Scientist: What surface does this 64-residue minibinder cover on its target, the bacterial crossover junction endodeoxyribonuclease RuvC?

The target sequence is: MQVTPNHYRIIGIDPGSQITGFGILEIPNGMVNIKKIRLVAAGVLKSQTKLPHYDRSGYLHEAMFQLAEKYQPEWCAIEKAFVGMNVNSALRLGETRGALIAAVRRHLINVAEITPTQVKKTITGQGHATKDQVAAALKYLLGFDRGNLPHDASDAIAIALSHALSLGTYTAVASQAASVRPPNSFVG

The starting binder is: MYYFGVDIDEDDIAEVIKKTKENFFGQPVYATIVILKDGKQYLFISFDEDDEDGYLIIEIDDFD

Predicted complex (target, then binder):
């Protein structure tokens, strides 16, 4: 007899070539309730600067593969790359994102790309929010109190939460399209 | 105690786990997991058993 889980997990990823943030949320299946969303784990992947970029990519891939194995997320939400940095920085970030995405895809984990503006709107209701404002809002919304998380980890949690709320909105709309029009249920 | 250049107070350590896994190409991957009493974890990954030639530090706050 198999027990069907009442929850699913999202790993949020804030990619960086030297520091990559991650945050893992557990979300009840069904109707979205932020108060029922649990922070499972959060942290950072730190590369040593003495390593060539191709070794750093290898380590990041392996680390992400092991995190996905340990925490078993159904979704990976990763911040969308922005065109606004210089070409070399964009290429390095692309290499990092590719290594991380490939790692989660080895577990057949679904991937969503979330823009920074979408994250800020979802978490604070304002697209211009500062990183400190987002971090403070997350701590309040999720109620966690274990130490000071690095900003990269907080950013990753925000990415995961943004996707969780988007999934809840889509599920509610799809479910209600058969019977009832949904109310305006979302800030941002 | 020093783990890959990080000084961790032995009194804060709850558990140390060492594993060897293989990467996609069959090469050894050395992992050391240091679990602290407050729930913080460090995962050190190296392709070199001596870990002098490269490693990654994963800092984890685990709330599970």
């Amino acid at each position: 007899m198999q027990v069907t889980p009442n929850h699913y997990r999202i790993i949020g990823i804030d990619p960086g070539s030297q520091i990559t943030g991650f945050g893992i949320l557990e979300i009840p299946n069904g109707m979205v309730n932020i108060k029922k969303i649990r922070l499972v784990a959060a942290g950072v992947l730190k590369s040593q600067t003495k390593l060539p970029h191709y070794d750093r990519s290898g380590y990041l891939h392996e680390a992400m593969f092991q995190l996905a194995e340990k925490y078993q997320p159904e979704w990976c939400a990763i911040e969308k790359a922005f065109v606004g940095m210089n070409v070399n920085s964009a290429l390095r970030l692309g290499e990092t994102r590719g290594a991380l995405i490939a790692a989660v895809r080895r577990h057949l984990i679904n991937v969503a790309e979330i823009t920074p503006t979408q994250v800020k709107k979802t978490i604070t209701g304002q697209g211009h929010a500062t990183k400190d404002q987002v971090a403070a809002a997350l701590k309040y919304l999720l109620g966690f109190d274990r130490g000071n998380l690095p900003h990269d980890a907080s950013d990753a949690i925000a990415i995961a939460l943004s996707h969780a709320l988007s999934l809840g909105t889509y599920t509610a709309v799809a479910s209600q399209a058969a019977s009832v029009r949904p109310p305006n249920s979302f800030v941002g | 105690m020093y783990y890959f250049g990080v000084d961790i107070d032995e009194d804060d350590i709850a558990e140390v786990i060492k594993k060897t896994k293989e990467n996609f190409f069959g090469q050894p991957v050395y992992a050391t997991i240091v679990i602290l009493k407050d729930g913080k974890q460090y995962l050190f990954i190296s392709f070199d058993e001596d870990d002098e030639d490269g490693y990654l530090i994963i800092e984890i706050d685990d709330f599970d």

Colleague: It covers an exposed strand edge and the helix beside it. The binder's last strand and tail form backbone hydrogen bonds with target Val40, Ala42, Val44 and Lys46, while hydrophobic side chains rest against the target helix around Tyr59 and Ala63. All structures and binding changes here are computed predictions, not measurements.

Scientist: Take Ile58Tyr + Asp64Tyr. Ile58 packs against target Phe22, Leu45 and Ala63, and Asp64 forms salt bridges with target Arg9 and Arg38. Would this candidate bind better or worse than the start?

Colleague: Worse, by prediction. No reliable pose emerges, so new contacts are unknown. Crowding at position 58 or lost charge at 64 could be responsible.

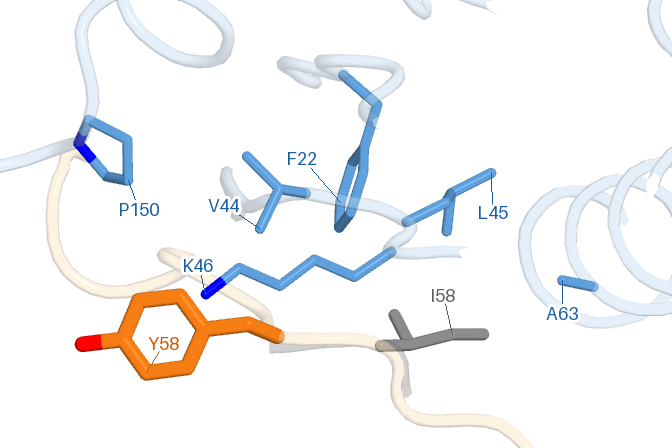
Ile58Tyr laid onto the earlier pose near target Phe22, Leu45 and Ala63, with the old side chain gray, the new orange and target residues blue. Each close-up shows one of several predicted models, with close polar atoms joined by dashes; a bond that most other predictions lack is treated as absent in the text.

Scientist: In Asp53Val + Tyr55Phe + Glu59Asp, Asp53 grazes target Leu51, Tyr55 grazes target Gln48 and Tyr59, and Glu59 bridges to target Lys46. Does binding drop?

Colleague: Yes, predicted binding drops, and the binder's placement is uncertain. The shorter aspartate might reach the lysine poorly, but the three mutations cannot be separated.

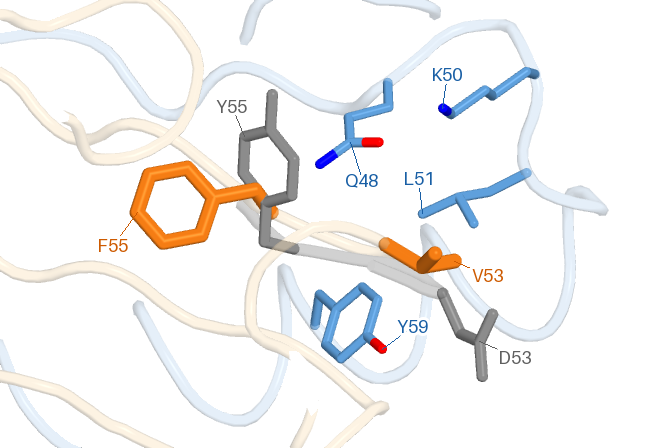
Tyr55Phe and Asp53Val beside target Gln48, Lys50, Leu51 and Tyr59.

Scientist: Glu59Pro + Asp61Glu changes residues whose backbones pair with target Val44 and Ala42. Is it worse at binding?

Colleague: Yes, it is predicted to be worse, with no dependable pose. Proline lacks a backbone amide hydrogen and may disrupt strand pairing, though Glu61 could also contribute.

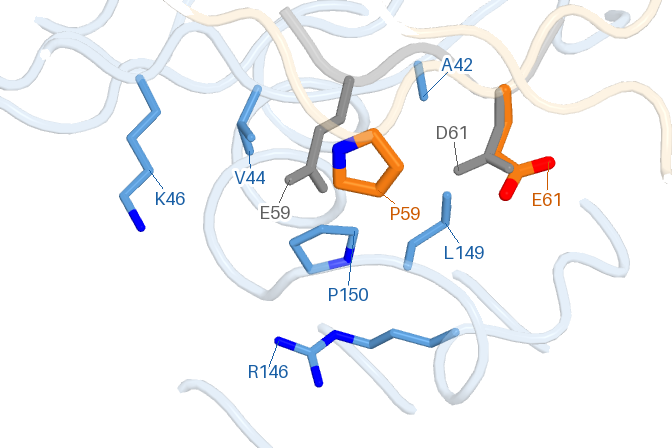
Glu59Pro + Asp61Glu near target Ala42, Val44, Lys46 and Leu149.

Scientist: In Tyr55Phe + Asp61Phe, Tyr55 makes only glancing contacts, while Asp61 lies against target Leu149. Does this sacrifice binding strength?

Colleague: No, predicted strength improves, and this becomes the parent sequence for further mutations. Phe61 keeps the backbone bond and packs against target Ala42, Leu149 and Pro150, while Phe55 stays peripheral. Covering that nonpolar patch plausibly helps, although neither mutation is tested alone.

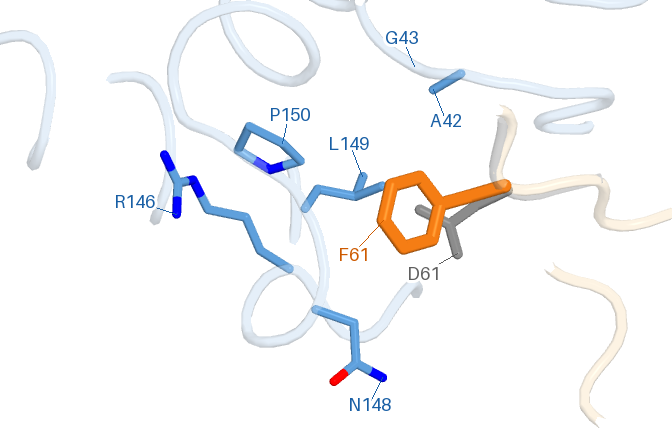
Asp61Phe beside target Ala42, Leu149 and Pro150.

Scientist: Phe55Tyr + Asp64Ala changes that peripheral ring and the partner of target Arg9 and Arg38. Does the modelled complex tighten or loosen?

Colleague: Neither, so the parent sequence stays. Tyr55 settles against target Gln48, and Ala64 only brushes target Arg38 and Val40. The terminal salt bridges seem dispensable, unless the two changes offset each other.

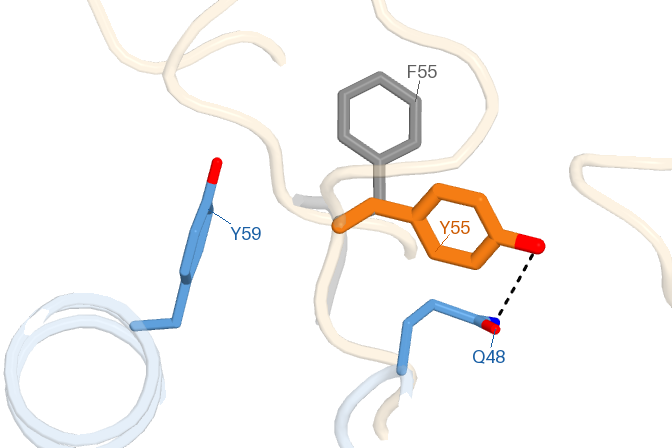
Phe55Tyr beside target Gln48 and Tyr59.

Scientist: Asp38Ser alters a loop residue with no lasting target contact. Would it bind better or worse than the parent sequence?

Colleague: About the same in the prediction, and it is not kept. Serine makes no lasting contact either, which probably explains that.

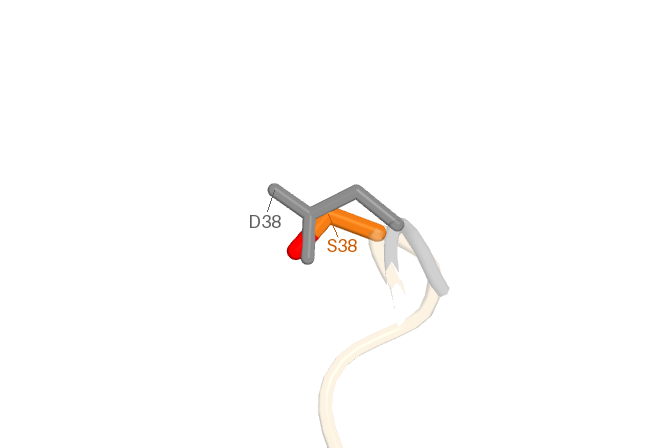
Asp38Ser, with no target residue close enough to draw.

Scientist: Judge Gly54Ala, in a loop where the glycine backbone hydrogen-bonds to target Tyr59. Does binding drop?

Colleague: No, predicted binding climbs sharply, and the mutation is kept. The backbones of Ala54 and binder Phe55 now bond to target Gln48. Binder Phe24 moves from target Arg106 to Tyr59 and Glu62, while some other helix contacts lapse. Alanine is less flexible than glycine and may steady a loop shape that seats the binder better.

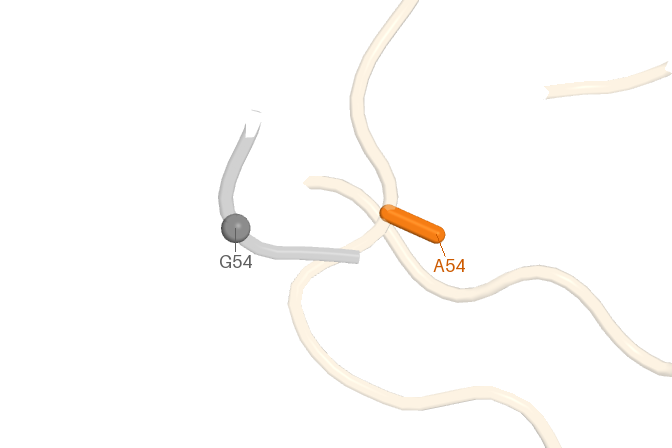
Gly54Ala, with the old binder laid onto the new pose and no target residue close enough to draw.

Scientist: Ile17Lys + Lys21Arg + Glu22Ile changes three strand residues without steady target contacts in the parent sequence. Is this candidate worse?

Colleague: No, it is predicted to be better, and all three carry forward. The new residues make no steady contacts either. Binder Asn23 gains a backbone hydrogen bond to target Gln66, and binder Phe55 loses its bond to target Gln48. The contacts do not clearly explain the gain.

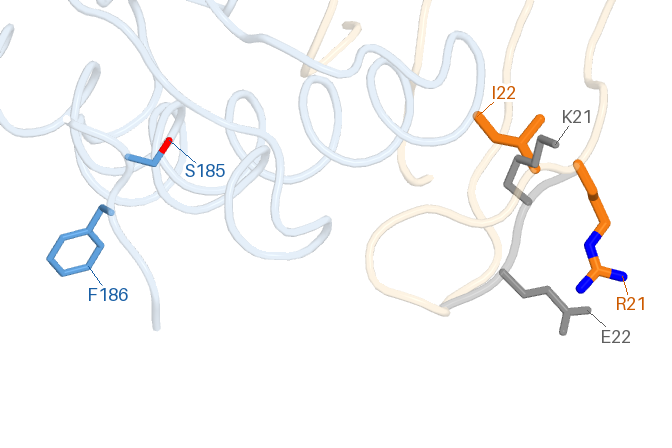
Lys21Arg and Glu22Ile with target Ser185 and Phe186.

Scientist: In Leu56Asp + Asp64Gln, Leu56 lightly touches target Tyr59, Leu60 and Ala63, and Asp64 pairs with the two target arginines. Is strength sacrificed?

Colleague: Yes, a great deal of predicted strength. Asp56 hydrogen-bonds to target Ser47 and the Leu60 backbone, and Gln64 to target Arg9, but binder Asn23 and Phe24 lose helix contacts. Burying a charge in largely nonpolar surroundings is the likelier cost, since position 64 appeared tolerant earlier.

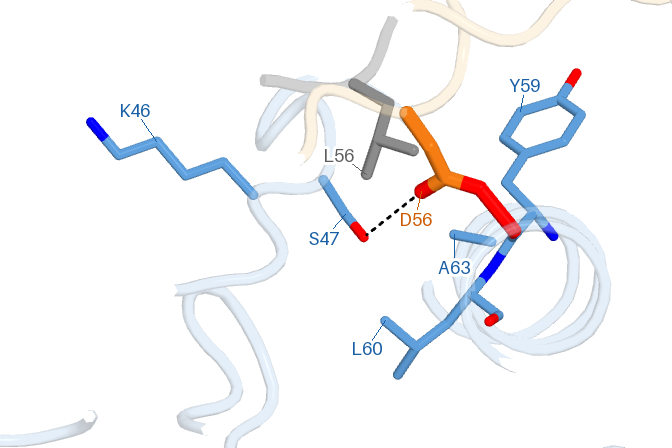
Leu56Asp among target Ser47, Tyr59, Leu60 and Ala63.

Scientist: In Phe47Met + Glu59Trp, Phe47 rests on target Tyr59, while Glu59 touches target Val44 and bridges to Lys46. Does the modelled complex tighten or loosen?

Colleague: It loosens greatly. Met47 still meets target Tyr59. Trp59 keeps the backbone bond and reaches target Gly43, Leu149 and Pro150, but the salt bridge is gone, which may outweigh the added packing.

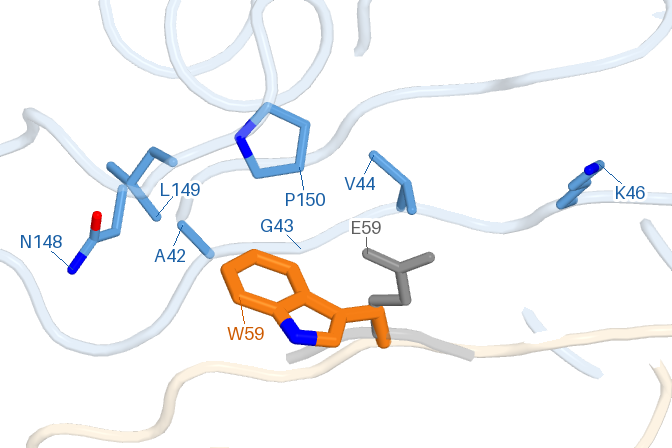
Glu59Trp near target Gly43, Lys46, Leu149 and Pro150.

Scientist: In Phe25Ile + Leu56His, Phe25 covers target Gly58, Tyr59 and Glu62, and Leu56 sits loosely between the target's strand and helix. Better or worse?

Colleague: Far worse, by prediction. His56 packs more closely and bonds to the backbone of target Lys46, but Ile25 makes no steady contact and binder Phe24 leaves target Tyr59 and Glu62. Losing aromatic cover on the helix or burying a polar ring could each hurt.

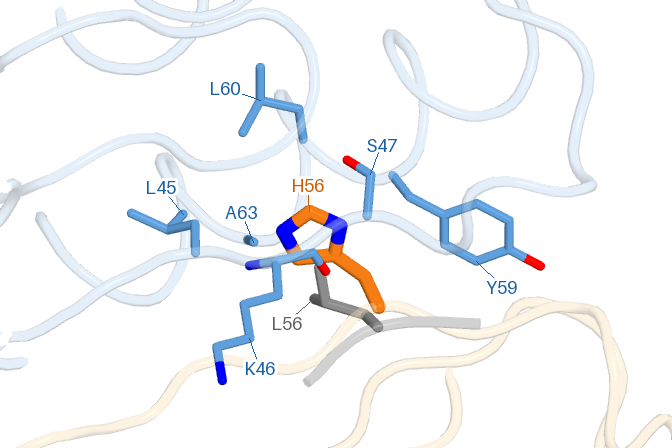
Leu56His among target Leu45, Lys46, Tyr59 and Leu60.

Scientist: Judge Asp64Asn, at the residue that bridges to target Arg9 and Arg38 and pairs with Val40. Does binding drop?

Colleague: No, predicted binding holds steady, and the parent sequence stays. Asn64 merely skims target Arg9 and Val40. Bonds at a chain end may add little because water competes for them.

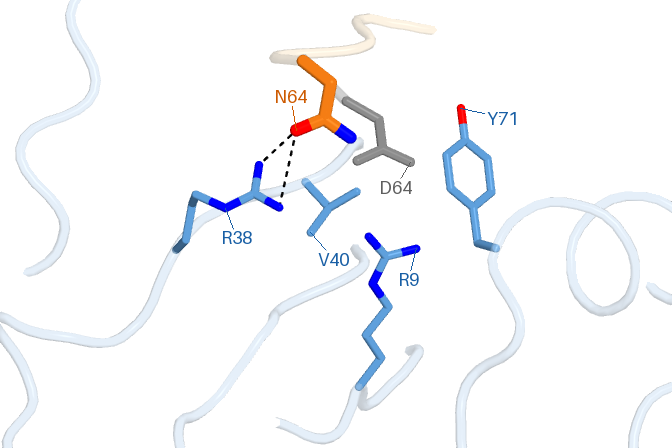
Asp64Asn beside target Arg9, Arg38 and Val40.

Scientist: Glu59Ile replaces only the salt-bridge partner of target Lys46. Is it worse at binding?

Colleague: Yes, it is predicted to be much worse. Ile59 retains both backbone pairing and packing with target Val44, which points to the missing charge. Binder Asn23 and Phe24 also lose helix contacts.

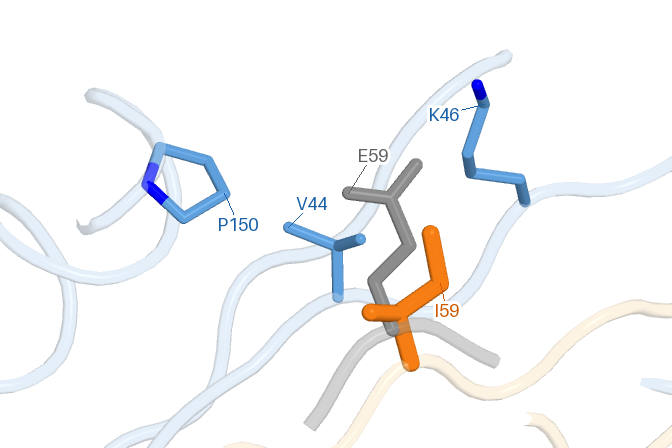
Glu59Ile beside target Val44, Lys46 and Pro150.

Scientist: In Phe25Arg + Phe61Tyr + Phe63Ile, Phe25 covers the target helix, Phe61 meets target Leu149, and Phe63 meets target Leu39, Val40 and Arg146. Does this sacrifice strength?

Colleague: Yes, predicted strength falls. Arg25 loses target Tyr59, Tyr61 trades target Leu149 for Arg146, and Ile63 packs only against target Leu39. Strand pairing survives, so thinner hydrophobic packing is a plausible cause, with no single mutation to blame.

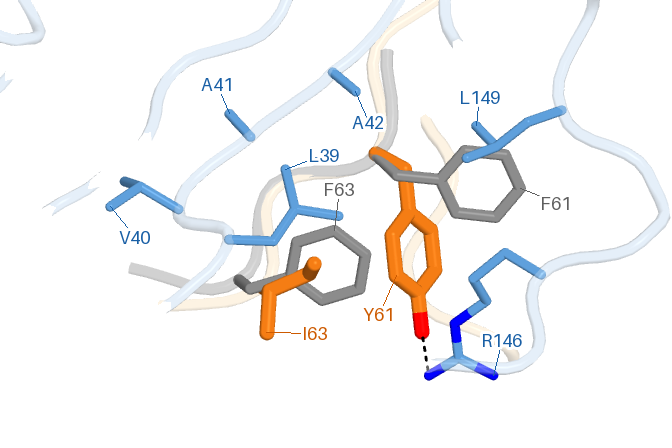
Phe61Tyr and Phe63Ile near target Leu39, Val40, Arg146 and Leu149.

Scientist: What about Glu59Trp alone, replacing the glutamate that contacts target Val44 and Lys46? Does the modelled complex tighten or loosen?

Colleague: It loosens markedly, even with binder Phe47 intact. Tryptophan again reaches target Gly43, Leu149 and Pro150, apparently without compensating for the salt bridge.

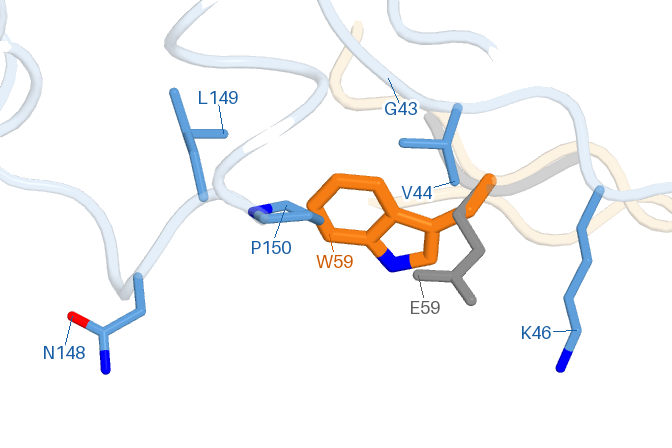
Glu59Trp with target Val44, Lys46, Leu149 and Pro150.

Scientist: Glu59Arg + Phe61Val replaces the partners of target Lys46 and Leu149. Would it bind better or worse?

Colleague: Far worse in the prediction. Both residues keep their backbone bonds but lose their side-chain contacts. Arginine may repel the lysine, and valine is probably too short to reach the leucine.

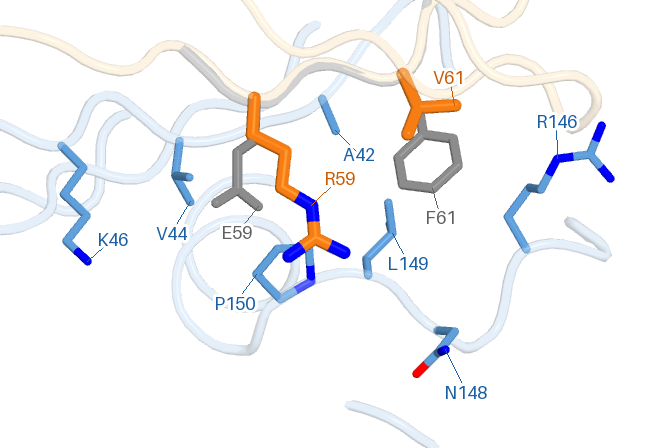
Glu59Arg + Phe61Val near target Ala42, Val44, Lys46 and Leu149.

Scientist: Which design comes out best overall?

Colleague: The one carrying Ile17Lys + Lys21Arg + Glu22Ile + Gly54Ala + Tyr55Phe + Asp61Phe. It is predicted to bind far better than the start, with a confidently modelled interface.

Its sequence is: MYYFGVDIDEDDIAEVKKKTRINFFGQPVYATIVILKDGKQYLFISFDEDDEDAFLIIEIFDFD

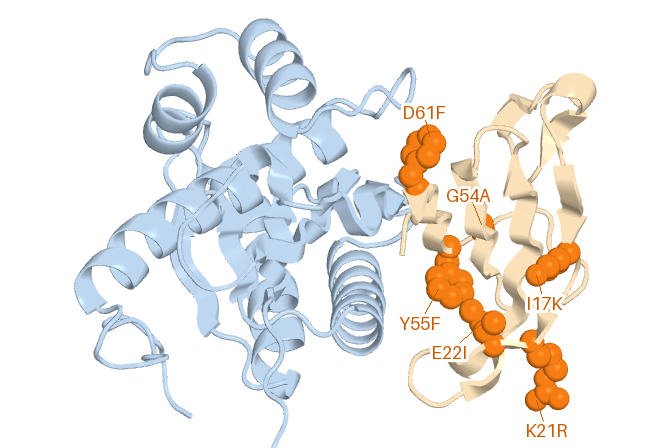
The final complex, with the target pale blue, the binder pale orange and side chains that differ from the start as orange spheres.

Scientist: So what does this target want from a binder?

Colleague: The predictions favor a backbone that pairs binder positions 57, 59, 61 and 63 with target Lys46, Val44, Ala42 and Val40. They favor glutamate at binder position 59, facing target Lys46: every candidate replacing it fares worse, even where backbone pairing survives.

The favored design places phenylalanines at 61 and 63 against target Leu149 and Leu39, and isoleucines at 58 and 60 against target Leu45 and Phe22. Binder Phe24, Phe25, Phe47 and Phe55 gather around target Tyr59. Alanine at binder position 54 gives the clearest single predicted gain, perhaps through loop shape, while positions 38 and 64 tolerate the small substitutions tried.

Combined mutations give less certain warnings. They argue against proline in the pairing strand, tyrosine at binder position 58, aspartate or histidine at 56, and giving up the rings that cover the target's nonpolar patches.